# Editing a minibinder against ESYT2

The target is the ESYT2 protein from Symbiodiniaceae, possibly a single domain of it.

Target sequence: MELEVTIVSAKGLRNADTGWFDGKSDPYCICRIAGLPSHTDRTRFQTRVVKDCLDPRWQETSTIRLASQMQYLEFEIWDQDVGSSEFLGKAVLNPRRVPLEKGYEGDLKLTGAKATGSLRVRVVVQKAGSHDVSVSEFCCCCRT

Starting binder sequence: NEEEKKFFKTLLEILEKESFEKALEYVKKESKKLPYAAKDGYAYLEFYSAFKQGKMSKEQLKKQKKIAKKAGDFDYAEMLEYLIKQ

In silico complex, binder last:
């Protein structure tokens, strides 16, 4: 299953630096497959960093290959700091809920520790993948 | 949703009392009326087959269930629990 994933924008992100300066977060977003222990350029991509911004607009697109319809897209937004990054929020998309012809475009509520705001994504199914189960290929009587 | 719950209950009954081939036919039959539940049904049958073939362990099913729960897919996480308990 191949998905064209666009990380469009985020809105209302937490300012991870609440100290003495009014400097804003430097957000970037990672799209990956939830729970996968290691990733390739086909299972993960990361946006550029937008400096000093709580409402970044990335408009970055890549193709993500899923091995199964049971996998989920996970989006994480981070604030880039020197030597480290701070978590700003997470969203998850179920690929089985993406319309095959129209695709999905919408705002996902950010969750996780101290997360605020929302993430806008666009997802289009490029290849539907293995949901075409053949009786001869997946006959459980012969193989289970 | 009540229709999706009935769909999965029927799918599980066919697997128990009939055959995998009949379960596939049922999912195909219902796919126009319940397209998203049918996608979940096909995905379940893939895990069922892989588990029965020894290509997937109970530990891997438990990990997938945890991923589904974290993703908010609670109905599918419950279906995986049924498979794990077999």
């Amino acid at each position: 299953m191949e998905l064209e994933v666009t990380i469009v924008s985020a809105k209302g992100l937490r300012n991870a630096d609440t100290g003495w300066f009014d400097g804003k977060s430097d957000p970037y977003c990672i799209c990956r497959i939830a729970g996968l222990p290691s990733h390739t350029d086909r299972t993960r991509f990361q946006t550029r960093v937008v400096k000093d911004c709580l409402d970044p607009r990335w408009q970055e697109t890549s193709t993500i290959r899923l091995a199964s319809q049971m996998q989920y897209l996970e989006f994480e937004i981070w604030d880039q700091d020197v030597g480290s990054s701070e978590f700003l929020g997470k969203a998850v998309l179920n690929p089985r809920r993406v319309p095959l012809e129209k695709g999905y475009e919408g705002d996902l509520k950010l969750t996780g520790a101290k997360a605020t705001g929302s993430l806008r994504v666009r997802v289009v199914v490029q290849k539907a993948g293995s949901h075409d189960v053949s009786v001869s290929e997946f006959c459980c009587c012969c193989r289970t | 949703n009540e229709e999706e719950k009935k769909f999965f209950k029927t799918l599980l009954e066919i697997l128990e009392k009939e055959s995998f081939e009949k379960a596939l036919e049922y999912v195909k039959k219902e796919s126009k009326k319940l397209p998203y539940a049918a996608k979940d049904g096909y995905a379940y049958l893939e895990f069922y087959s892989a588990f029965k073939q020894g290509k997937m362990s109970k530990e891997q099913l438990k990990k997938q269930k945890k991923i589904a729960k974290k993703a908010g897919d609670f109905d599918y996480a419950e279906m995986l629990e049924y498979l794990i308990k077999q």

Every structure and binding outcome here is computed rather than measured.

## L24->M, A43->L and A68->L

Problem: Does this design gain or lose predicted affinity?

Solution: It loses predicted affinity. In the starting binder, L24, A43 and A68 touch target V133, M70 and Y72, respectively. The edited binder cannot be placed reliably. Leucine may crowd the alanine sites, but no edit is isolated.

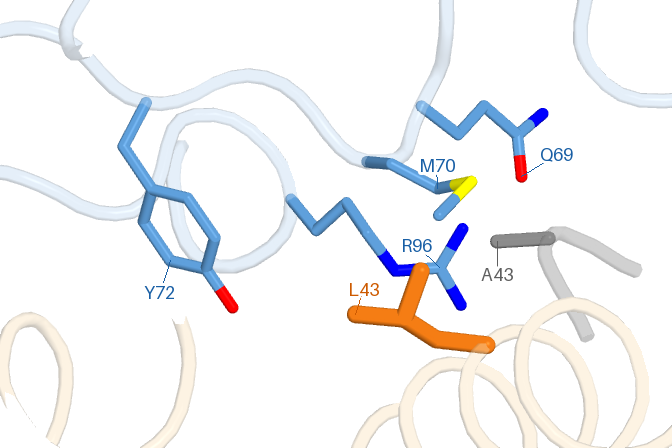
A43->L is shown with the old side chain gray, the new one orange, and target Q69, M70, Y72 and R96 blue. Throughout, dashed lines are the polar contacts of just the one model drawn; the text counts only contacts that most of the models share.

## K39->D

Problem: Does K39->D help, hurt or do nothing?

Solution: It hurts predicted binding. Binder K39 lies against target R96, and with aspartate no dependable complex emerges. Lysine's long chain may matter more here than an opposite charge.

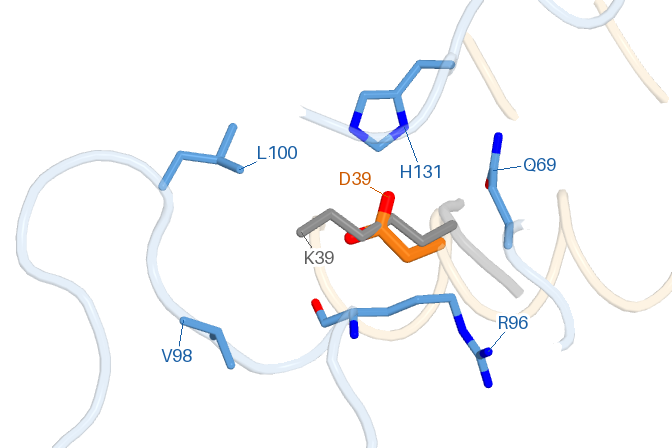
K39->D is shown with target R96, V98 and L100.

## Q53->D

Problem: Is Q53->D likely to strengthen binding?

Solution: No, it is predicted to be neutral. Binder Q53 grazes target T144, while aspartate finds no lasting partner. The binder shifts and loses its second helix's contacts with target V133, V135 and F138, at no evident cost.

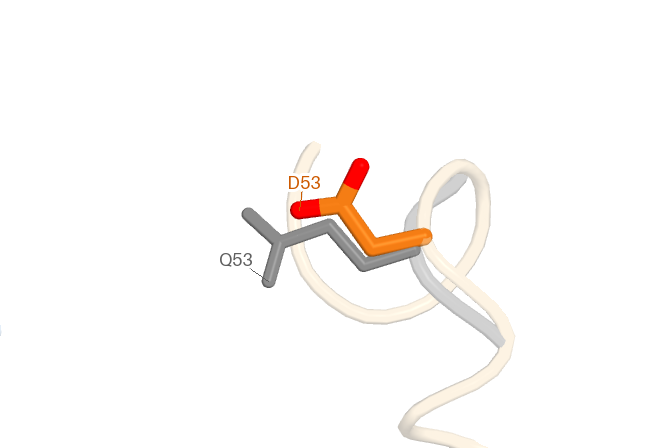
Q53->D is shown with the old binder overlaid on the new pose and no target residue close enough to draw.

## K55->Q, Q64->I and A71->F

Problem: Is this a worse binder than the parent sequence?

Solution: Yes, it is predicted to bind worse, and its placement is uncertain. Binder K55 has no steady contact to lose, but isoleucine cannot reproduce Q64's hydrogen bond to the target M70 backbone. Phenylalanine may also overfill A71's space against target Y72 and V92.

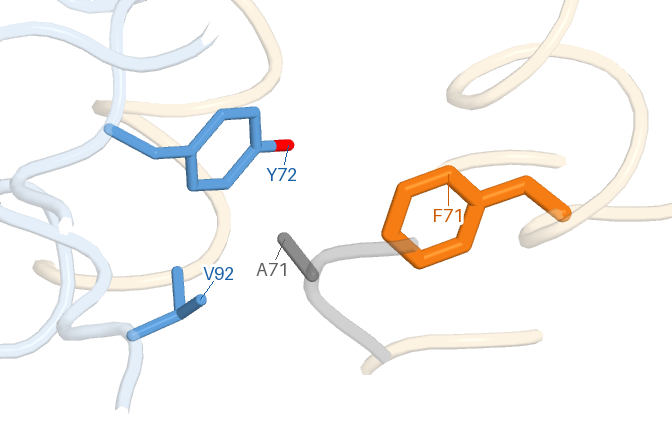
A71->F is overlaid on the parent's pose beside target Y72 and V92.

## K70->Q

Problem: Is binding stronger or weaker with K70->Q?

Solution: Much stronger, by prediction, and this design becomes the parent sequence. Binder K70 has no stable partner, whereas glutamine rests on target V92. The binder shifts: D40 and D73 reach target N94, I67 reaches target A34, and A68 leaves target Y72. A flexible side chain without positive charge probably suits this spot near target K90.

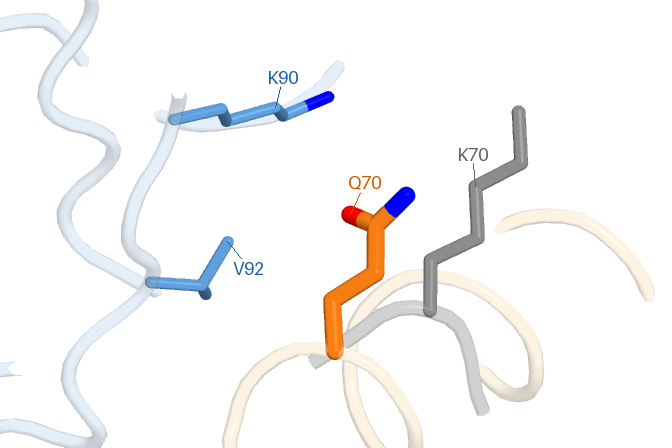
K70->Q is shown with target K90 and V92.

## A43->Q, E46->Y and A71->M

Problem: Do these edits raise or lower affinity?

Solution: Predicted affinity falls sharply, leaving no trustworthy complex. In the parent sequence, A43 meets target R96, E46 meets target M70 and F138, and A71 meets target Y72 and V92. All three replacements are larger, so crowding is plausible.

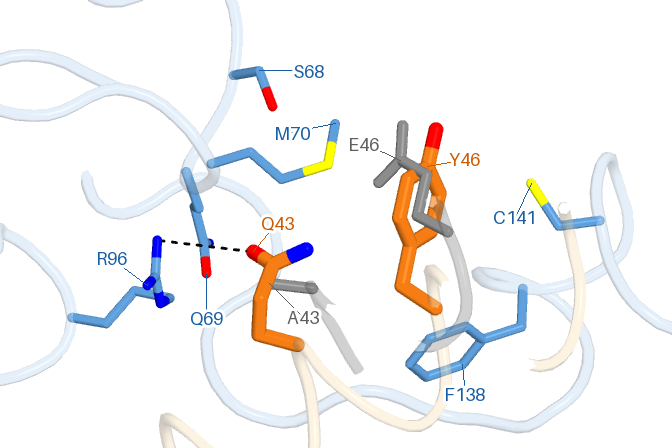
E46->Y and A43->Q are shown with target Q69, M70, R96 and F138.

## A50->F

Problem: Is A50->F helpful, harmful or neutral?

Solution: Harmful to modelled binding. Phenylalanine reaches target M70, where alanine makes no steady contact, but binder D73 stops packing against target Y72. The added bulk may disturb the fit elsewhere.

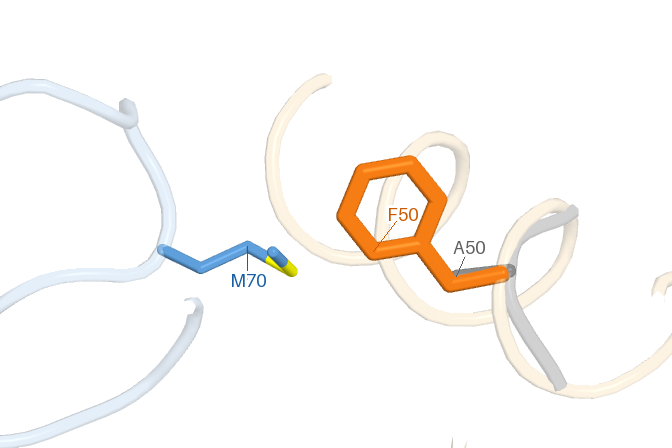
A50->F is shown near target M70, with the old binder overlaid on the new pose.

## K39->Q, D40->N and I67->M

Problem: Are these edits likely to tighten binding?

Solution: No, they are predicted to weaken it greatly, with no reliable placement. Binder K39 originally touches target R96, and I67 touches target A34 and Y72. Asparagine lacks the charge behind D40's salt bridges to target R96 and R97, a plausible cause that this combination cannot isolate.

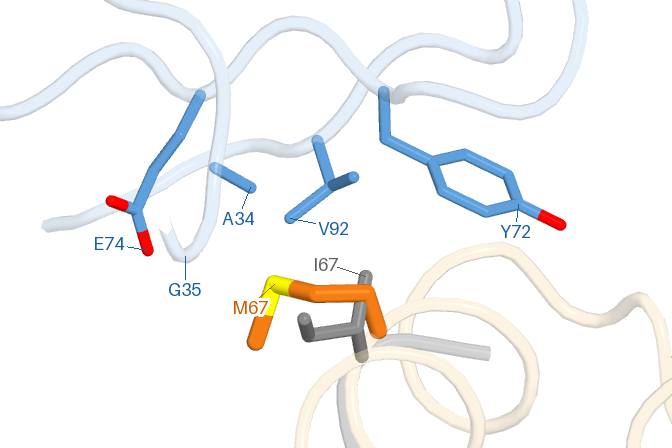
I67->M is shown with target A34, G35 and Y72.

## Y42->N, S49->A and Q64->Y

Problem: Does this design bind worse than the parent sequence?

Solution: No, it is predicted to bind better and becomes the parent sequence. At two previously disengaged binder positions, N42 brushes target Q69 and nonpolar A49 meets the target F138 ring. Y64 trades glutamine's hydrogen bond for packing against target M70. Binder K52, M56 and K63 also gain contacts with target F138, M70 and G35, respectively. Broader packing may explain the gain, but no single edit earns the credit.

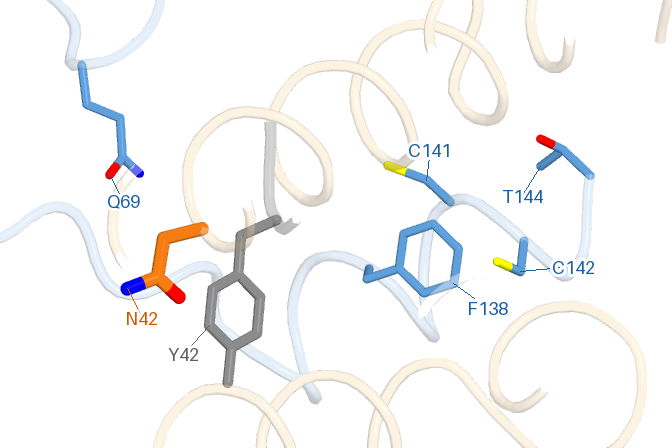
Y42->N is shown with target Q69, F138 and C141.

## F20->R, A49->E and K63->R

Problem: Which word fits this design's binding, stronger or weaker?

Solution: Neither; predicted binding is about equal. Binder positions 20, 49, 52 and 53 all lose contact with target F138, and R63 only skims target G35, whose backbone K63 hydrogen-bonds. The contacts do not explain why this costs so little.

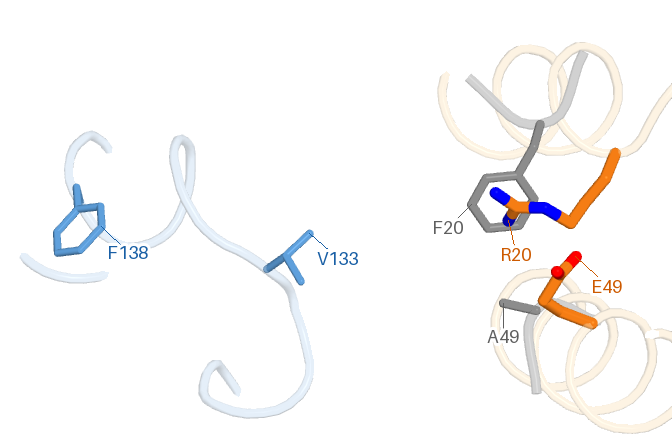
F20->R and A49->E are shown with target V133 and F138.

## D40->E, N42->F and Y76->M

Problem: Does this design gain or lose affinity?

Solution: It gains predicted affinity and becomes the parent sequence. Binder E40 keeps the bonds to target N94 and R96, loses the bridge to target R97, and lays its longer chain against target R96. F42 settles against target H131, while position 76 stays marginal. Binder D73 gains packing with target Y72 and a salt bridge to target R96. Better engagement of that arginine may contribute, as may the new ring.

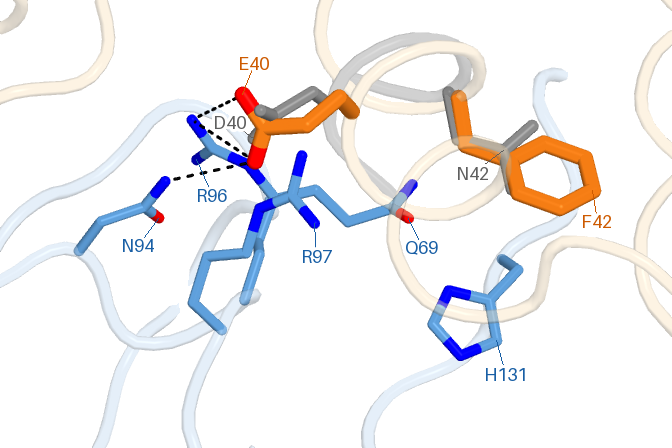
D40->E and N42->F are shown with target N94, R96, R97 and H131.

## K28->L, A43->R and E46->Q

Problem: Do these edits help, hurt or change nothing?

Solution: They hurt predicted binding badly, and the binder shifts. L28 touches target V135 but forfeits lysine's salt bridge to target D132. Q46 swaps hydrogen bonds with target S68 and Q69 for one with target E137. R43 bonds to the target Q69 backbone but brings positive charge beside target R96, probably causing repulsion.

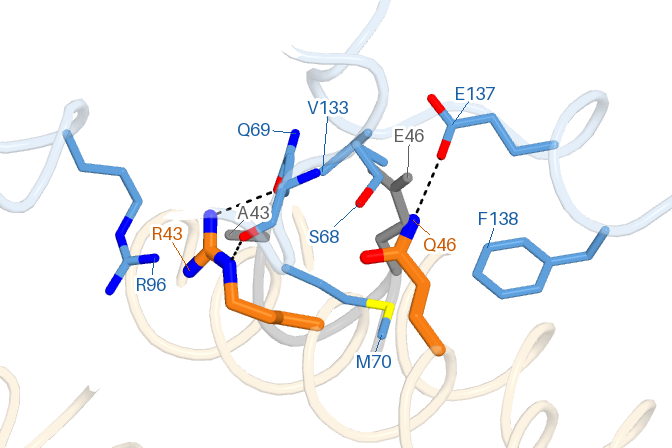
E46->Q and A43->R are shown with target S68, Q69, R96 and E137.

## E40->W, K52->V and I67->W

Problem: Is this combination likely to strengthen binding?

Solution: No, modelled binding is far weaker, with no convincing arrangement. Tryptophan cannot keep binder E40's salt bridge to target R96 and may be too large for I67's place against target A34 and Y72. Valine may also fall short of target F138, which binder K52 reaches.

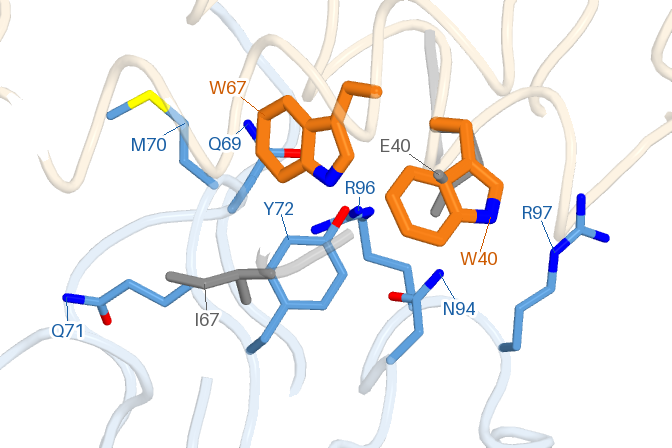
E40->W and I67->W are overlaid on the parent's pose near target Y72, N94 and R96.

## Q70->H

Problem: Is the binder worse after Q70->H?

Solution: Yes, it is predicted to bind far worse and cannot be positioned with confidence. Histidine's rigid ring may fit poorly where flexible glutamine lies against target V92.

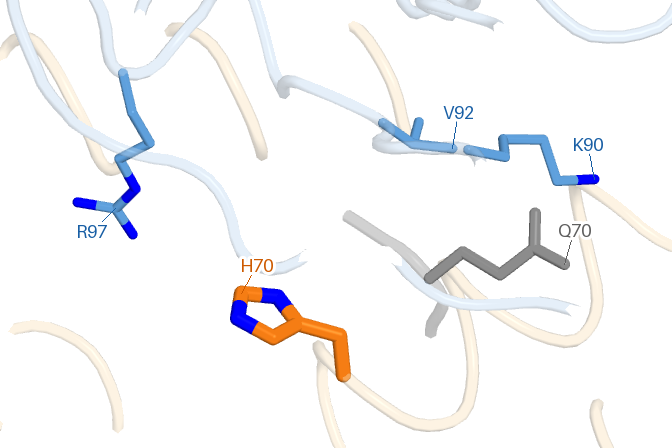
Q70->H is overlaid on the parent's pose near target K90, V92 and R97.

## A68->L

Problem: Is binding stronger or weaker with A68->L?

Solution: Much weaker, by prediction. Both side chains touch target Y72. Binder F42 and Y64 gain contacts, but E4 and Y36 lose target R97, and F20 loses target V135. The larger leucine may strain the fit across the interface.

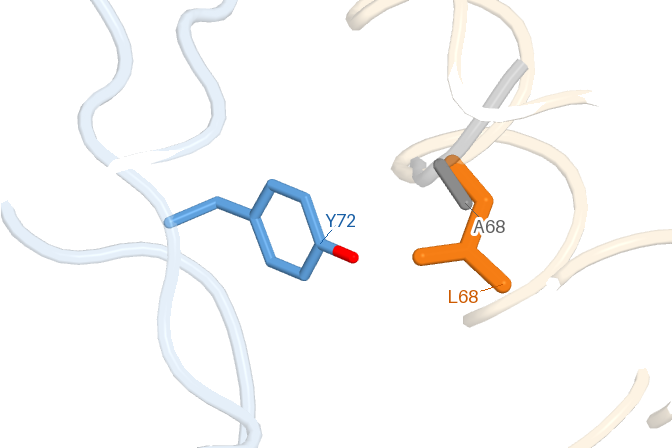
A68->L is shown with target Y72.

## F42->Y, Q70->E and D73->N

Problem: Is affinity gained or lost with these edits?

Solution: Neither; predicted affinity is about unchanged. Binder Y42 still meets target H131. E70 keeps target V92 and forms a salt bridge with target K90, but approaches negative target E74. N73 retains only the hydrogen bond to target Y72. Gains and losses may cancel.

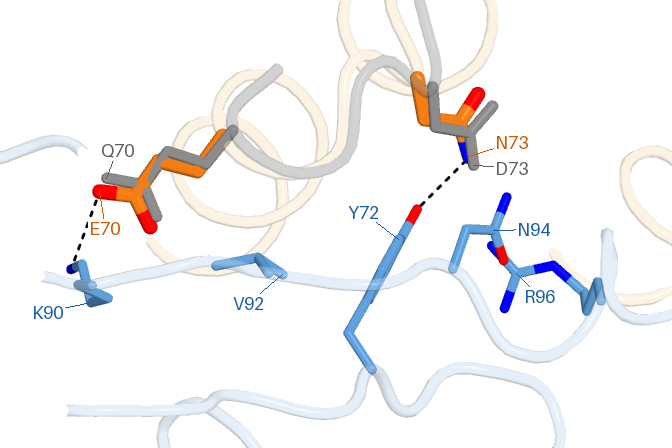
D73->N and Q70->E are shown with target Y72, K90, V92, N94 and R96.

## Q53->L

Problem: Does Q53->L rate as helpful, harmful or neutral?

Solution: Neutral for predicted binding. Leucine keeps glutamine's contact with target F138 and adds target C141, suggesting that extra packing here counts for little.

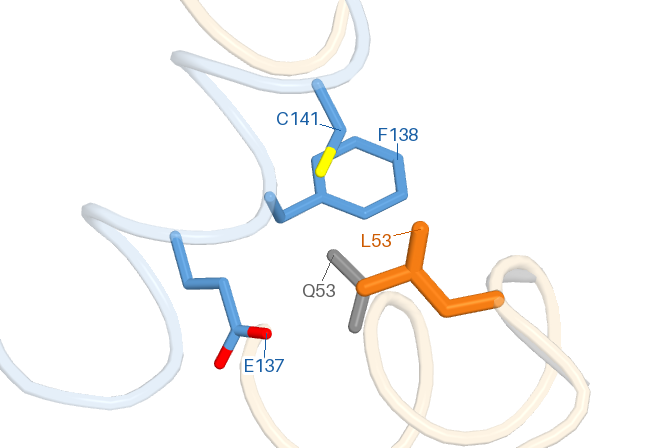
Q53->L is shown with target E137, F138 and C141.

## What this target wants

The best design carries D40->E, Y42->F, S49->A, Q64->Y, K70->Q and Y76->M. It is predicted to bind far better than the start, with a confidently modelled interface.

Final sequence: NEEEKKFFKTLLEILEKESFEKALEYVKKESKKLPYAAKEGFAYLEFYAAFKQGKMSKEQLKKYKKIAKQAGDFDMAEMLEYLIKQ

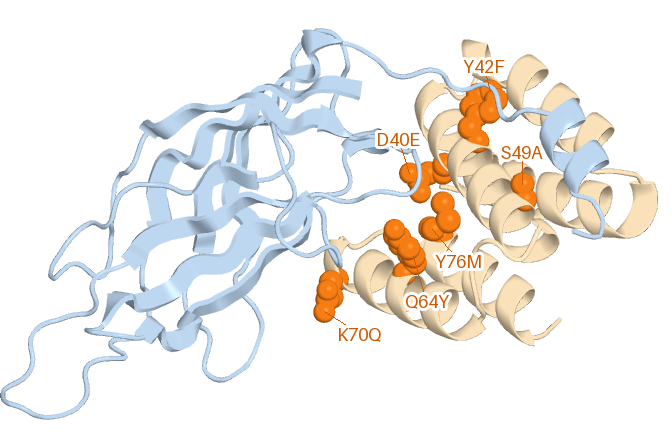
The final complex shows the target in pale blue, the binder in pale orange, and side chains changed from the start as orange spheres.

The predictions favor a binder whose third and fourth helices cover target M70, Y72, V92 and R96. Acidic binder residues at 40 and 73 engage target N94 and R96, although asparagine at 73 is tolerated in one combination. Binder K39 lies along target R96, E46 hydrogen-bonds to target S68 and Q69, and an aromatic ring at 42 meets target H131. Glutamine at binder position 70 is the only gain traced to a single edit; glutamate there is tolerated alongside other edits.

The predictions disfavor aspartate at binder position 39, histidine at 70, and bulk at 50 or 68. Combined edits also suggest keeping alanine at 43 and 71 and isoleucine at 67, and adding no positive charge beside target R96. Contacts around target F138 appear more forgiving, since they can come or go with little predicted effect.